Researcher: The target is the acyl-coenzyme A thioesterase THEM4 from Gammaproteobacteria: MKTPDSDTETGDYFQKYMPGDICFGCGHGNTAGLQICSFWQEDECVCNWQPEAKHQGWPNLICGGIIATLIDCHCMASAMATAVRNENRALGTLPEYRFATGTLNIKYLKPTPCTGLLTLKAKVITIKQQRIYTLRCDLYAEQLKTAEAEVVAFLVYQGAHSDKTQAAFSNQ

The starting design is a 72-residue minibinder: DEAEILDRINKVANAVMFQVMSEEERGDPNPATDEELIAMVREEAKRYGLSPEDTERAIAEFLRLLAEFRAN

Structure prediction before any mutation:
């Protein structure tokens, strides 16, 4: 089981400030999930994640759906972090922004080995009408780029309360 | 309580804004009309248990978000 504090002792991670802790990809209250941590590295968003054997598709290779989950959740967190930074605000301040996936377009360039550390690097490249964020995301198995994506994220919540029980599209 | 109702109104309005943004992103040749979008807001408001008065508030909030979206 991963703990957020041990993975981010040199800085904050975006998911610490996000509601919906049950998500398979980014929910830190979901002990069966991937529990990714994303953070700023200068002007790009980075996630480092160690695969386990249960994440295999073909033997010794990571399932393409796991890769898609990593990219999807990392990009949604990156959109939130970018929106907050663009307003010169710290993570966790109001208003709270939440994003939902509009498009996830992934190119699988090479098989991704299930042994080394994965690194995802994402950046918002355009913002349209203050609500439609287009991101580029690259996935590396150690130093080898094995996937790349263009992801569209929609701003779907701009609330006045930072309450983890108030997720976008409500799970009430 | 009023804070909880405002949160539901926000969620209802944004659920329909998702439709608007999805149509825009994919270049839908037949986007929903404003009348159709308002009908969607009413249906979402029913799912959230909003009163008729609060449903009209959700429609007003949706129209505010829609106008802002179109202006940019």
């Amino acid at each position: 089981m991963k703990t957020p504090d041990s993975d981010t002792e040199t800085g904050d991670y975006f998911q610490k400030y996000m509601p919906g802790d049950i998500c398979f990809g980014c929910g830190h209250g979901n002990t069966a999930g991937l529990q990714i941590c994303s953070f700023w590295q200068e002007d790009e968003c980075v996630c480092n994640w160690q695969p386990e054997a249960k994440h295999q598709g073909w033997p010794n290779l990571i399932c393409g759906g796991i890769i898609a989950t990593l990219i999807d959740c990392h990009c949604m967190a990156s959109a939130m972090a970018t929106a907050v930074r663009n307003e010169n605000r710290a993570l966790g301040t109001l208003p709270e922004y939440r994003f939902a996936t509009g498009t996830l377009n992934i190119k699988y360039l090479k098989p991704t080995p299930c042994t080394g550390l994965l690194t995802l690097k994402a950046k918002v490249i355009t913002i349209k009408q203050q609500r439609i964020y287009t991101l580029r995301c690259d996935l590396y198995a150690e130093q080898l780029k094995t996937a790349e994506a263009e992801v569209v994220a929609f701003l779907v919540y701009q609330g006045a309360h930072s309450d983890k029980t108030q997720a976008a599209f409500s799970n009430q | 309580d009023e804070a909880e109702i405002l949160d539901r109104i926000n969620k209802v309005a944004n659920a329909v804004m998702f439709q608007v943004m999805s149509e825009e992103e994919r270049g839908d040749p037949n986007p929903a009309t404003d009348e159709e979008l308002i009908a969607m807001v009413r249906e979402e408001a029913k799912r959230y248990g909003l009163s008729p008065e609060d449903t009209e508030r959700a429609i007003a909030e949706f129209l505010r978000l829609l106008a802002e979206f179109r202006a940019n």

How does it sit?

Modeller: All structures and binding effects here are computed estimates, untested by experiment. Residues I number up to 72 are the binder's, and higher ones are the target's.

The binder's first helix lies across the target's strands. Asp7 and Asn10 meet Tyr157, and Asn14 hydrogen-bonds to Arg131 and Gln158. Phe18, Met21, Ser22 and Glu25 gather around Phe154, while Glu24 pairs with Lys128. From the third helix, Phe69 rests against Gln129, Arg131 and Ile132.

Researcher: Take glutamate in place of Ala3 and Asp7, phenylalanine in place of Lys11, and leucine in place of Glu25. Ala3 has no lasting contact, Asp7 bonds to Tyr157, Lys11 grazes the target's tail, and Glu25 touches Val152 and Phe154. How's binding affected?

Modeller: Negatively, the prediction says. Glu7 gains a salt bridge to Arg98, Phe11 leans on Tyr157, and Leu25 keeps the same neighbours. These contacts don't explain the loss, and no one substitution can be blamed.

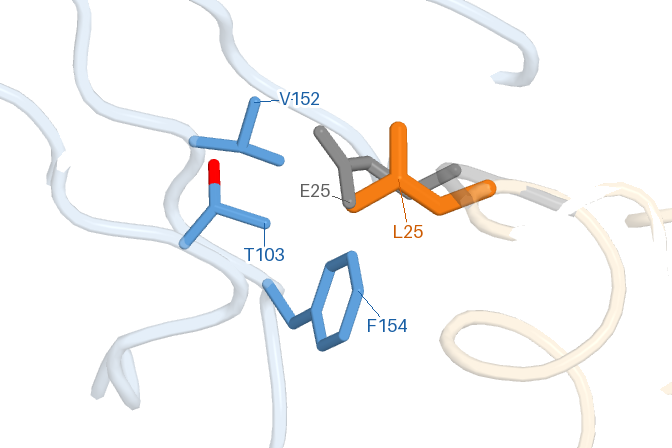
Leucine in place of Glu25 near Thr103, Val152 and Phe154, with the old side chain gray, the new orange and the target blue. In every panel, a dashed line is a polar contact in that particular model; the discussion ignores those that don't recur across predictions.

Researcher: Now isoleucine in place of Asp7, leucine in place of Lys11 and Phe18, and valine in place of Ala15. Phe18 sits against Ala100 and Phe154, while Ala15 has no regular partner. Should I expect binding to stay intact, or change?

Modeller: Expect a change, much for the worse. The variant has no reliable modelled pose, so its contacts can't be read. Losing both a hydrogen-bonding group and an aromatic ring may contribute.

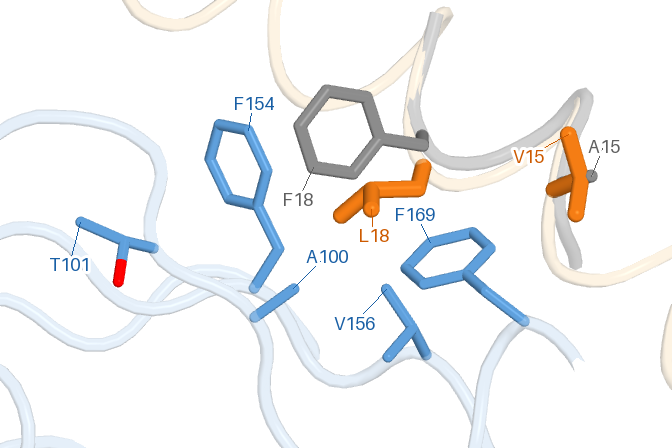
Leucine in place of Phe18 and valine in place of Ala15, overlaid on the earlier pose near Ala100, Phe154 and Phe169.

Researcher: With only tyrosine in place of Phe18, the ring against Ala100 and Phe154, does the variant bind more tightly than the starting design?

Modeller: Yes, it is predicted to, and it becomes the incumbent, the design that further substitutions build on. Tyr18 keeps both contacts, adds Val156 and hydrogen-bonds to the backbone of Thr101. The hydroxyl probably anchors a ring that already fits.

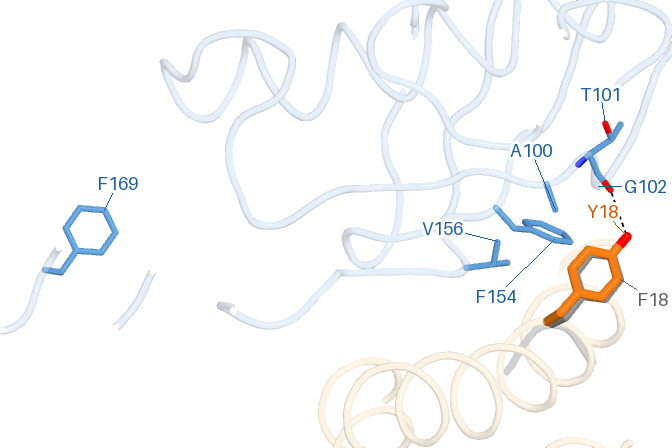
Tyrosine in place of Phe18, beside Ala100, Thr101, Phe154 and Val156.

Researcher: Would phenylalanine in place of Glu4, a first-helix residue with no lasting contact, make binding weaker or stronger?

Modeller: Probably neither; the predictions are roughly equal, so the incumbent stays. Ala15 picks up Phe169 and Tyr48 picks up Ser170, but Phe4 itself finds no steady partner, which may be why it matters little.

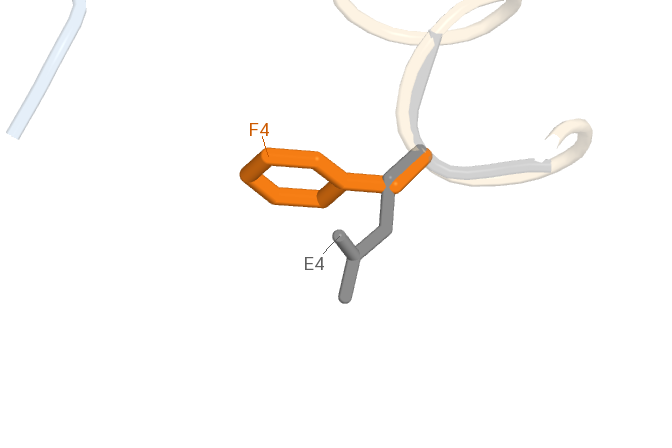
Phenylalanine in place of Glu4, with the old binder overlaid on the new pose and no target residue near enough to draw.

Researcher: In the incumbent, Glu24 hydrogen-bonds to Gln129. Assess whether methionine in place of Glu24 is likely to gain or lose affinity.

Modeller: Likely neither; predicted affinity holds, and Glu24 stays. Met24 lies against Gln129 without the bond, suggesting that packing can stand in for polar contact here.

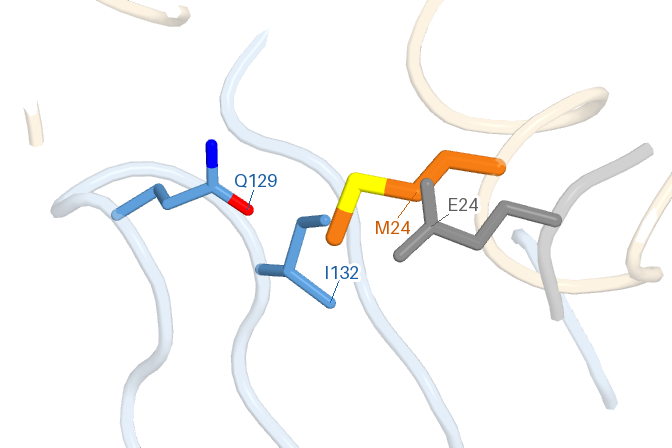
Methionine in place of Glu24, near Gln129 and Ile132.

Researcher: Met21 nestles against Arg131, Ile132 and Phe154. How's binding affected by leucine in place of Met21?

Modeller: Negatively, in the model. Leu21 touches the same residues, so the contacts alone give no reason. Its shorter, branched chain may fit them less well than flexible methionine.

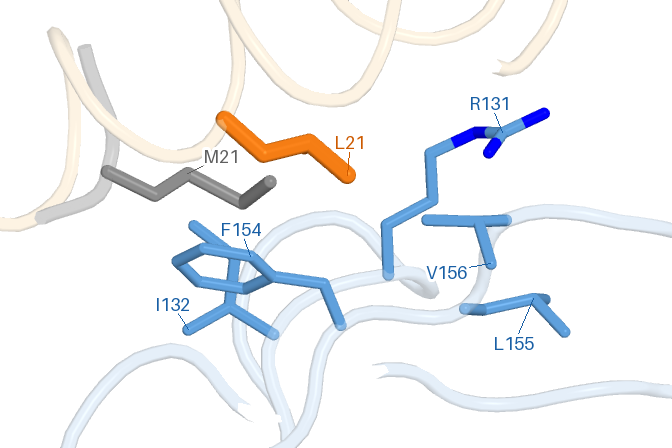
Leucine in place of Met21, among Arg131, Ile132 and Phe154.

Researcher: Consider glutamine in place of Asn10 and Glu24, phenylalanine in place of Met17, and tryptophan in place of Phe69. Asn10 touches Tyr157 and bonds to the Gln158 backbone, Glu24 bonds to Gln129, and Met17 and Phe69 both touch Arg131. Should I expect binding to change?

Modeller: Yes, for the worse, as computed. Gln10 lacks the backbone bond, while the others keep their partners. That bond or the bulkier rings could be responsible, but this variant can't separate them.

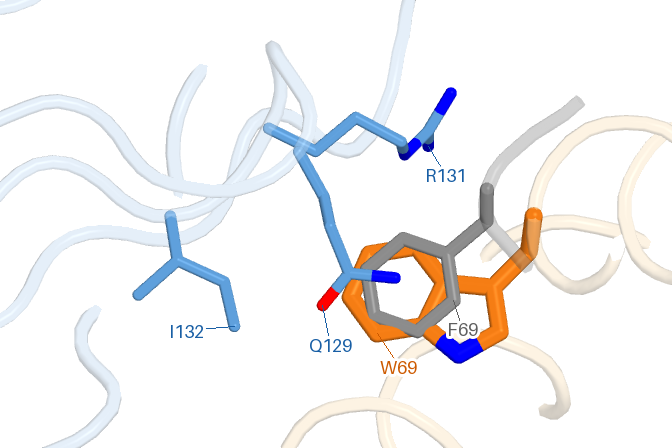
Tryptophan in place of Phe69, beside Gln129, Arg131 and Ile132.

Researcher: Asn14 bonds to Arg131 and Gln158 and touches Val156. With histidine in place of Asn14, does the variant bind more tightly than the incumbent?

Modeller: No; predicted binding is weaker. His14 keeps the Arg131 bond and touches Val156, Tyr157 and Gln158, but no longer bonds to Gln158. A compact amide, both donor and acceptor, seems better at bridging these partners.

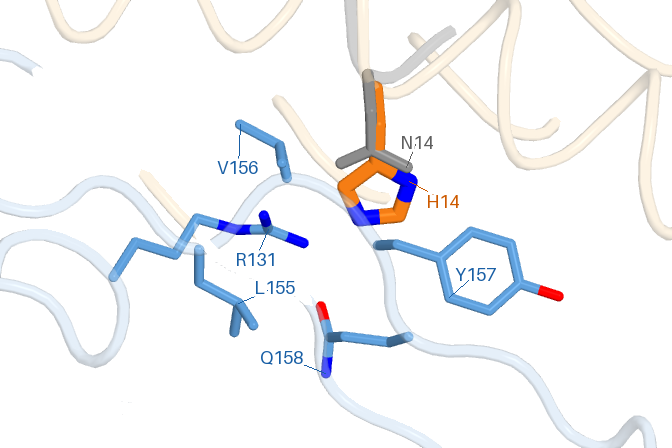
Histidine in place of Asn14, near Arg131, Val156, Tyr157 and Gln158.

Researcher: Would isoleucine in place of Met21, against Arg131, Ile132 and Phe154, bind weaker or stronger?

Modeller: Much weaker, by prediction, although Ile21 keeps those neighbours. As with leucine, shape is the likely cause. Isoleucine also branches right beside the backbone, which is less comfortable in a helix.

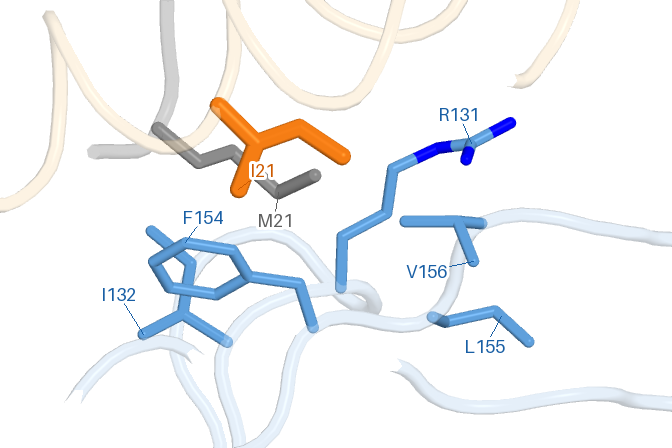
Isoleucine in place of Met21, among Arg131, Ile132 and Phe154.

Researcher: The incumbent's Glu25 forms a salt bridge with Lys128 and touches Val152 and Phe154. Assess tryptophan in place of Glu25.

Modeller: It is expected to lose affinity. Trp25 adds Ile132 to those hydrophobic contacts but gives up the salt bridge. The extra surface apparently doesn't repay the lost charge pairing.

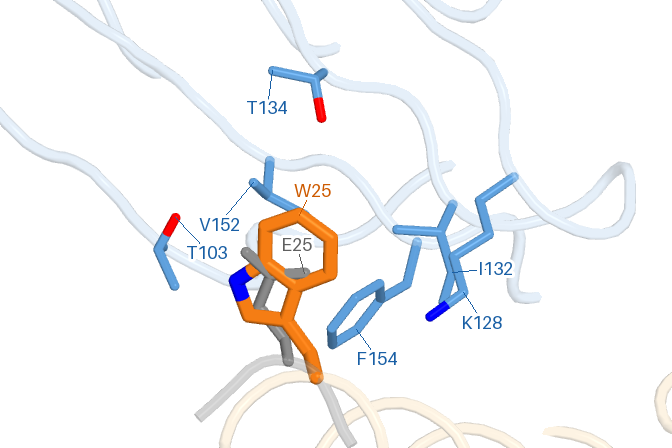
Tryptophan in place of Glu25, near Lys128, Ile132, Val152 and Phe154.

Researcher: Leu65, on the third helix, only brushes Arg131. How's binding affected by methionine in place of Leu65?

Modeller: Positively, according to the prediction, and this variant is the new incumbent. Met65 grazes Gln158 as well as Arg131. Its longer reach may help, though such faint contacts explain little.

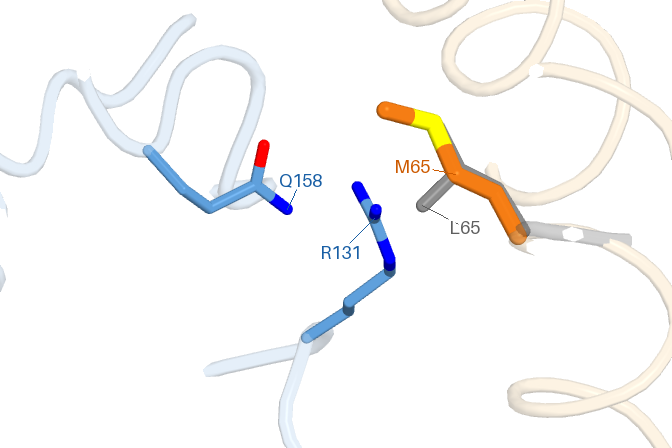
Methionine in place of Leu65, near Arg131 and Gln158.

Researcher: Next come phenylalanine in place of Glu4, lysine in place of Arg8, and aspartate in place of both Asn30 and Glu61. None of the old residues holds a target contact. Should I expect binding to stay intact, or change?

Modeller: Expect a change for the better, and all four carry forward. Phe4 skims Asp163 and Thr165, and the others stay clear of the target. The contacts leave the gain unexplained, and Phe4 alone made little difference earlier, so the credit belongs to the set.

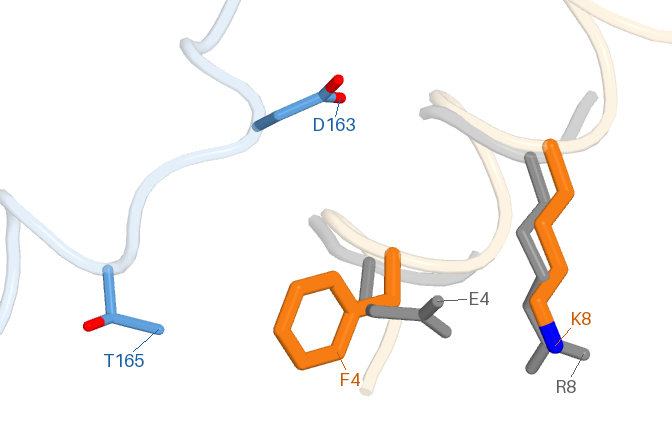
Phenylalanine in place of Glu4 and lysine in place of Arg8, with Asp163 and Thr165.

Researcher: Take aspartate in place of Asn14, leucine in place of Met21, valine in place of Glu24, and isoleucine in place of Phe69. Asn14 bridges Arg131 and Gln158, Met21 and Phe69 touch Arg131 and Ile132, and Glu24 and Phe69 bond to Gln129. Does this variant bind more tightly?

Modeller: No; modelled binding is far weaker. Asp14 pairs with Arg98 and drops both original bonds. Val24 reaches Ile132, but Leu21 and Ile69 lose it, and the Gln129 bonds disappear, as do Asn10's bonds to Gln158. The damage is probably shared.

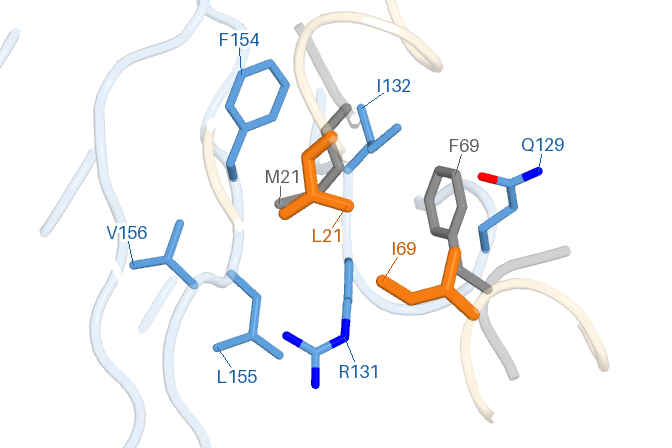
Leucine in place of Met21 and isoleucine in place of Phe69, near Gln129, Arg131, Ile132 and Phe154.

Researcher: Lys11 now rests on Tyr157, close to the like charge of Arg98. Would aspartate in place of Lys11 bind weaker or stronger?

Modeller: Weaker, most likely, as modelled. Asp11 touches Ala167 and bonds to Ser170, but leaves Tyr157 and forms no salt bridge with Arg98. Lysine's long chain may contribute more through packing than its charge costs.

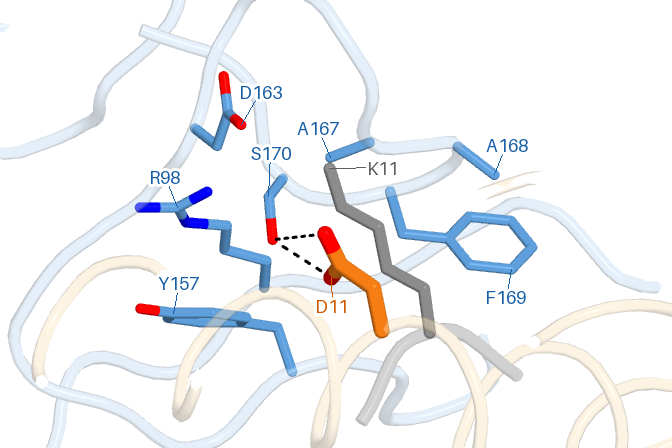
Aspartate in place of Lys11, near Arg98, Tyr157, Ala167 and Ser170.

Researcher: Assess glutamate in place of Asn10, phenylalanine in place of Lys11, glutamine in place of Glu25, and threonine in place of Ser51. Asn10 bonds to Gln158, Lys11 touches Tyr157, Glu25 pairs with Lys128, and Ser51 lies in a loop without a target partner.

Modeller: A large loss of affinity is predicted, and the pose shifts. Glu10 bonds to the backbone of Gln158 and Gly159, Phe11 moves to Phe169, and Gln25 trades the salt bridge for a bond to Thr103. Asp7 loses Tyr157 and Asn14 loses its Gln158 bond, so together the substitutions seem to unseat the first helix.

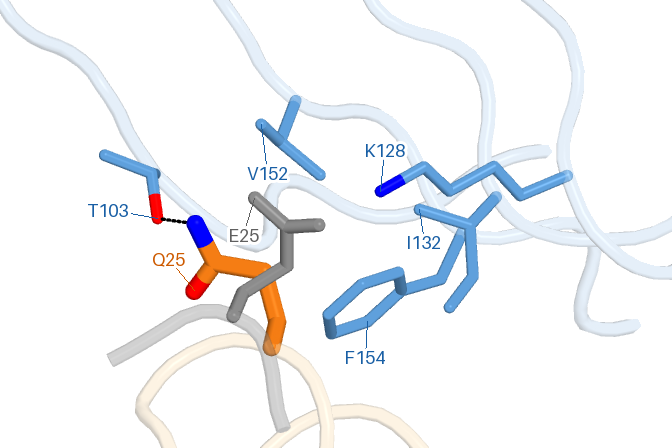
Glutamine in place of Glu25, near Thr103, Lys128, Val152 and Phe154.

Researcher: Which design is best overall, and what does this target want?

Modeller: The best is the incumbent: DEAFILDKINKVANAVMYQVMSEEERGDPDPATDEELIAMVREEAKRYGLSPEDTERAIADFLRMLAEFRAN

It carries Phe4, Lys8, Tyr18, Asp30, Asp61 and Met65. It is predicted to bind far better than the start, with a confidently modelled interface.

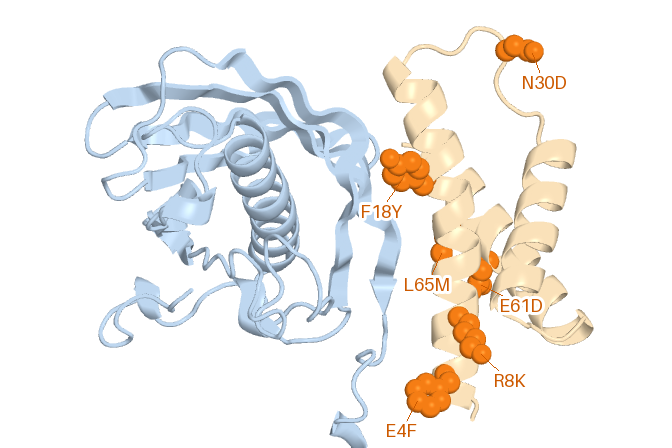
The final complex, with the target pale blue, the binder pale orange and side chains that differ from the start as orange spheres.

Modeller: The predictions favor a helix laid across the strands, with tyrosine at 18 to cover Phe154 and reach the Thr101 backbone, and unbranched methionine at 21 against Arg131, Ile132 and Phe154. Around these they favor asparagine at 14 bridging Arg131 and Gln158, glutamate at 25 for Lys128, and lysine over aspartate at 11 beside Tyr157. Methionine helps at the edge at 65, and position 24 tolerates it.

Asp7, Asn10 and Phe69 also carry the interface and look worth keeping, though they change only in groups. The predictions argue against branched chains at 21, large rings that cost polar bonds at 14 or 25, and replacing several interface residues at once.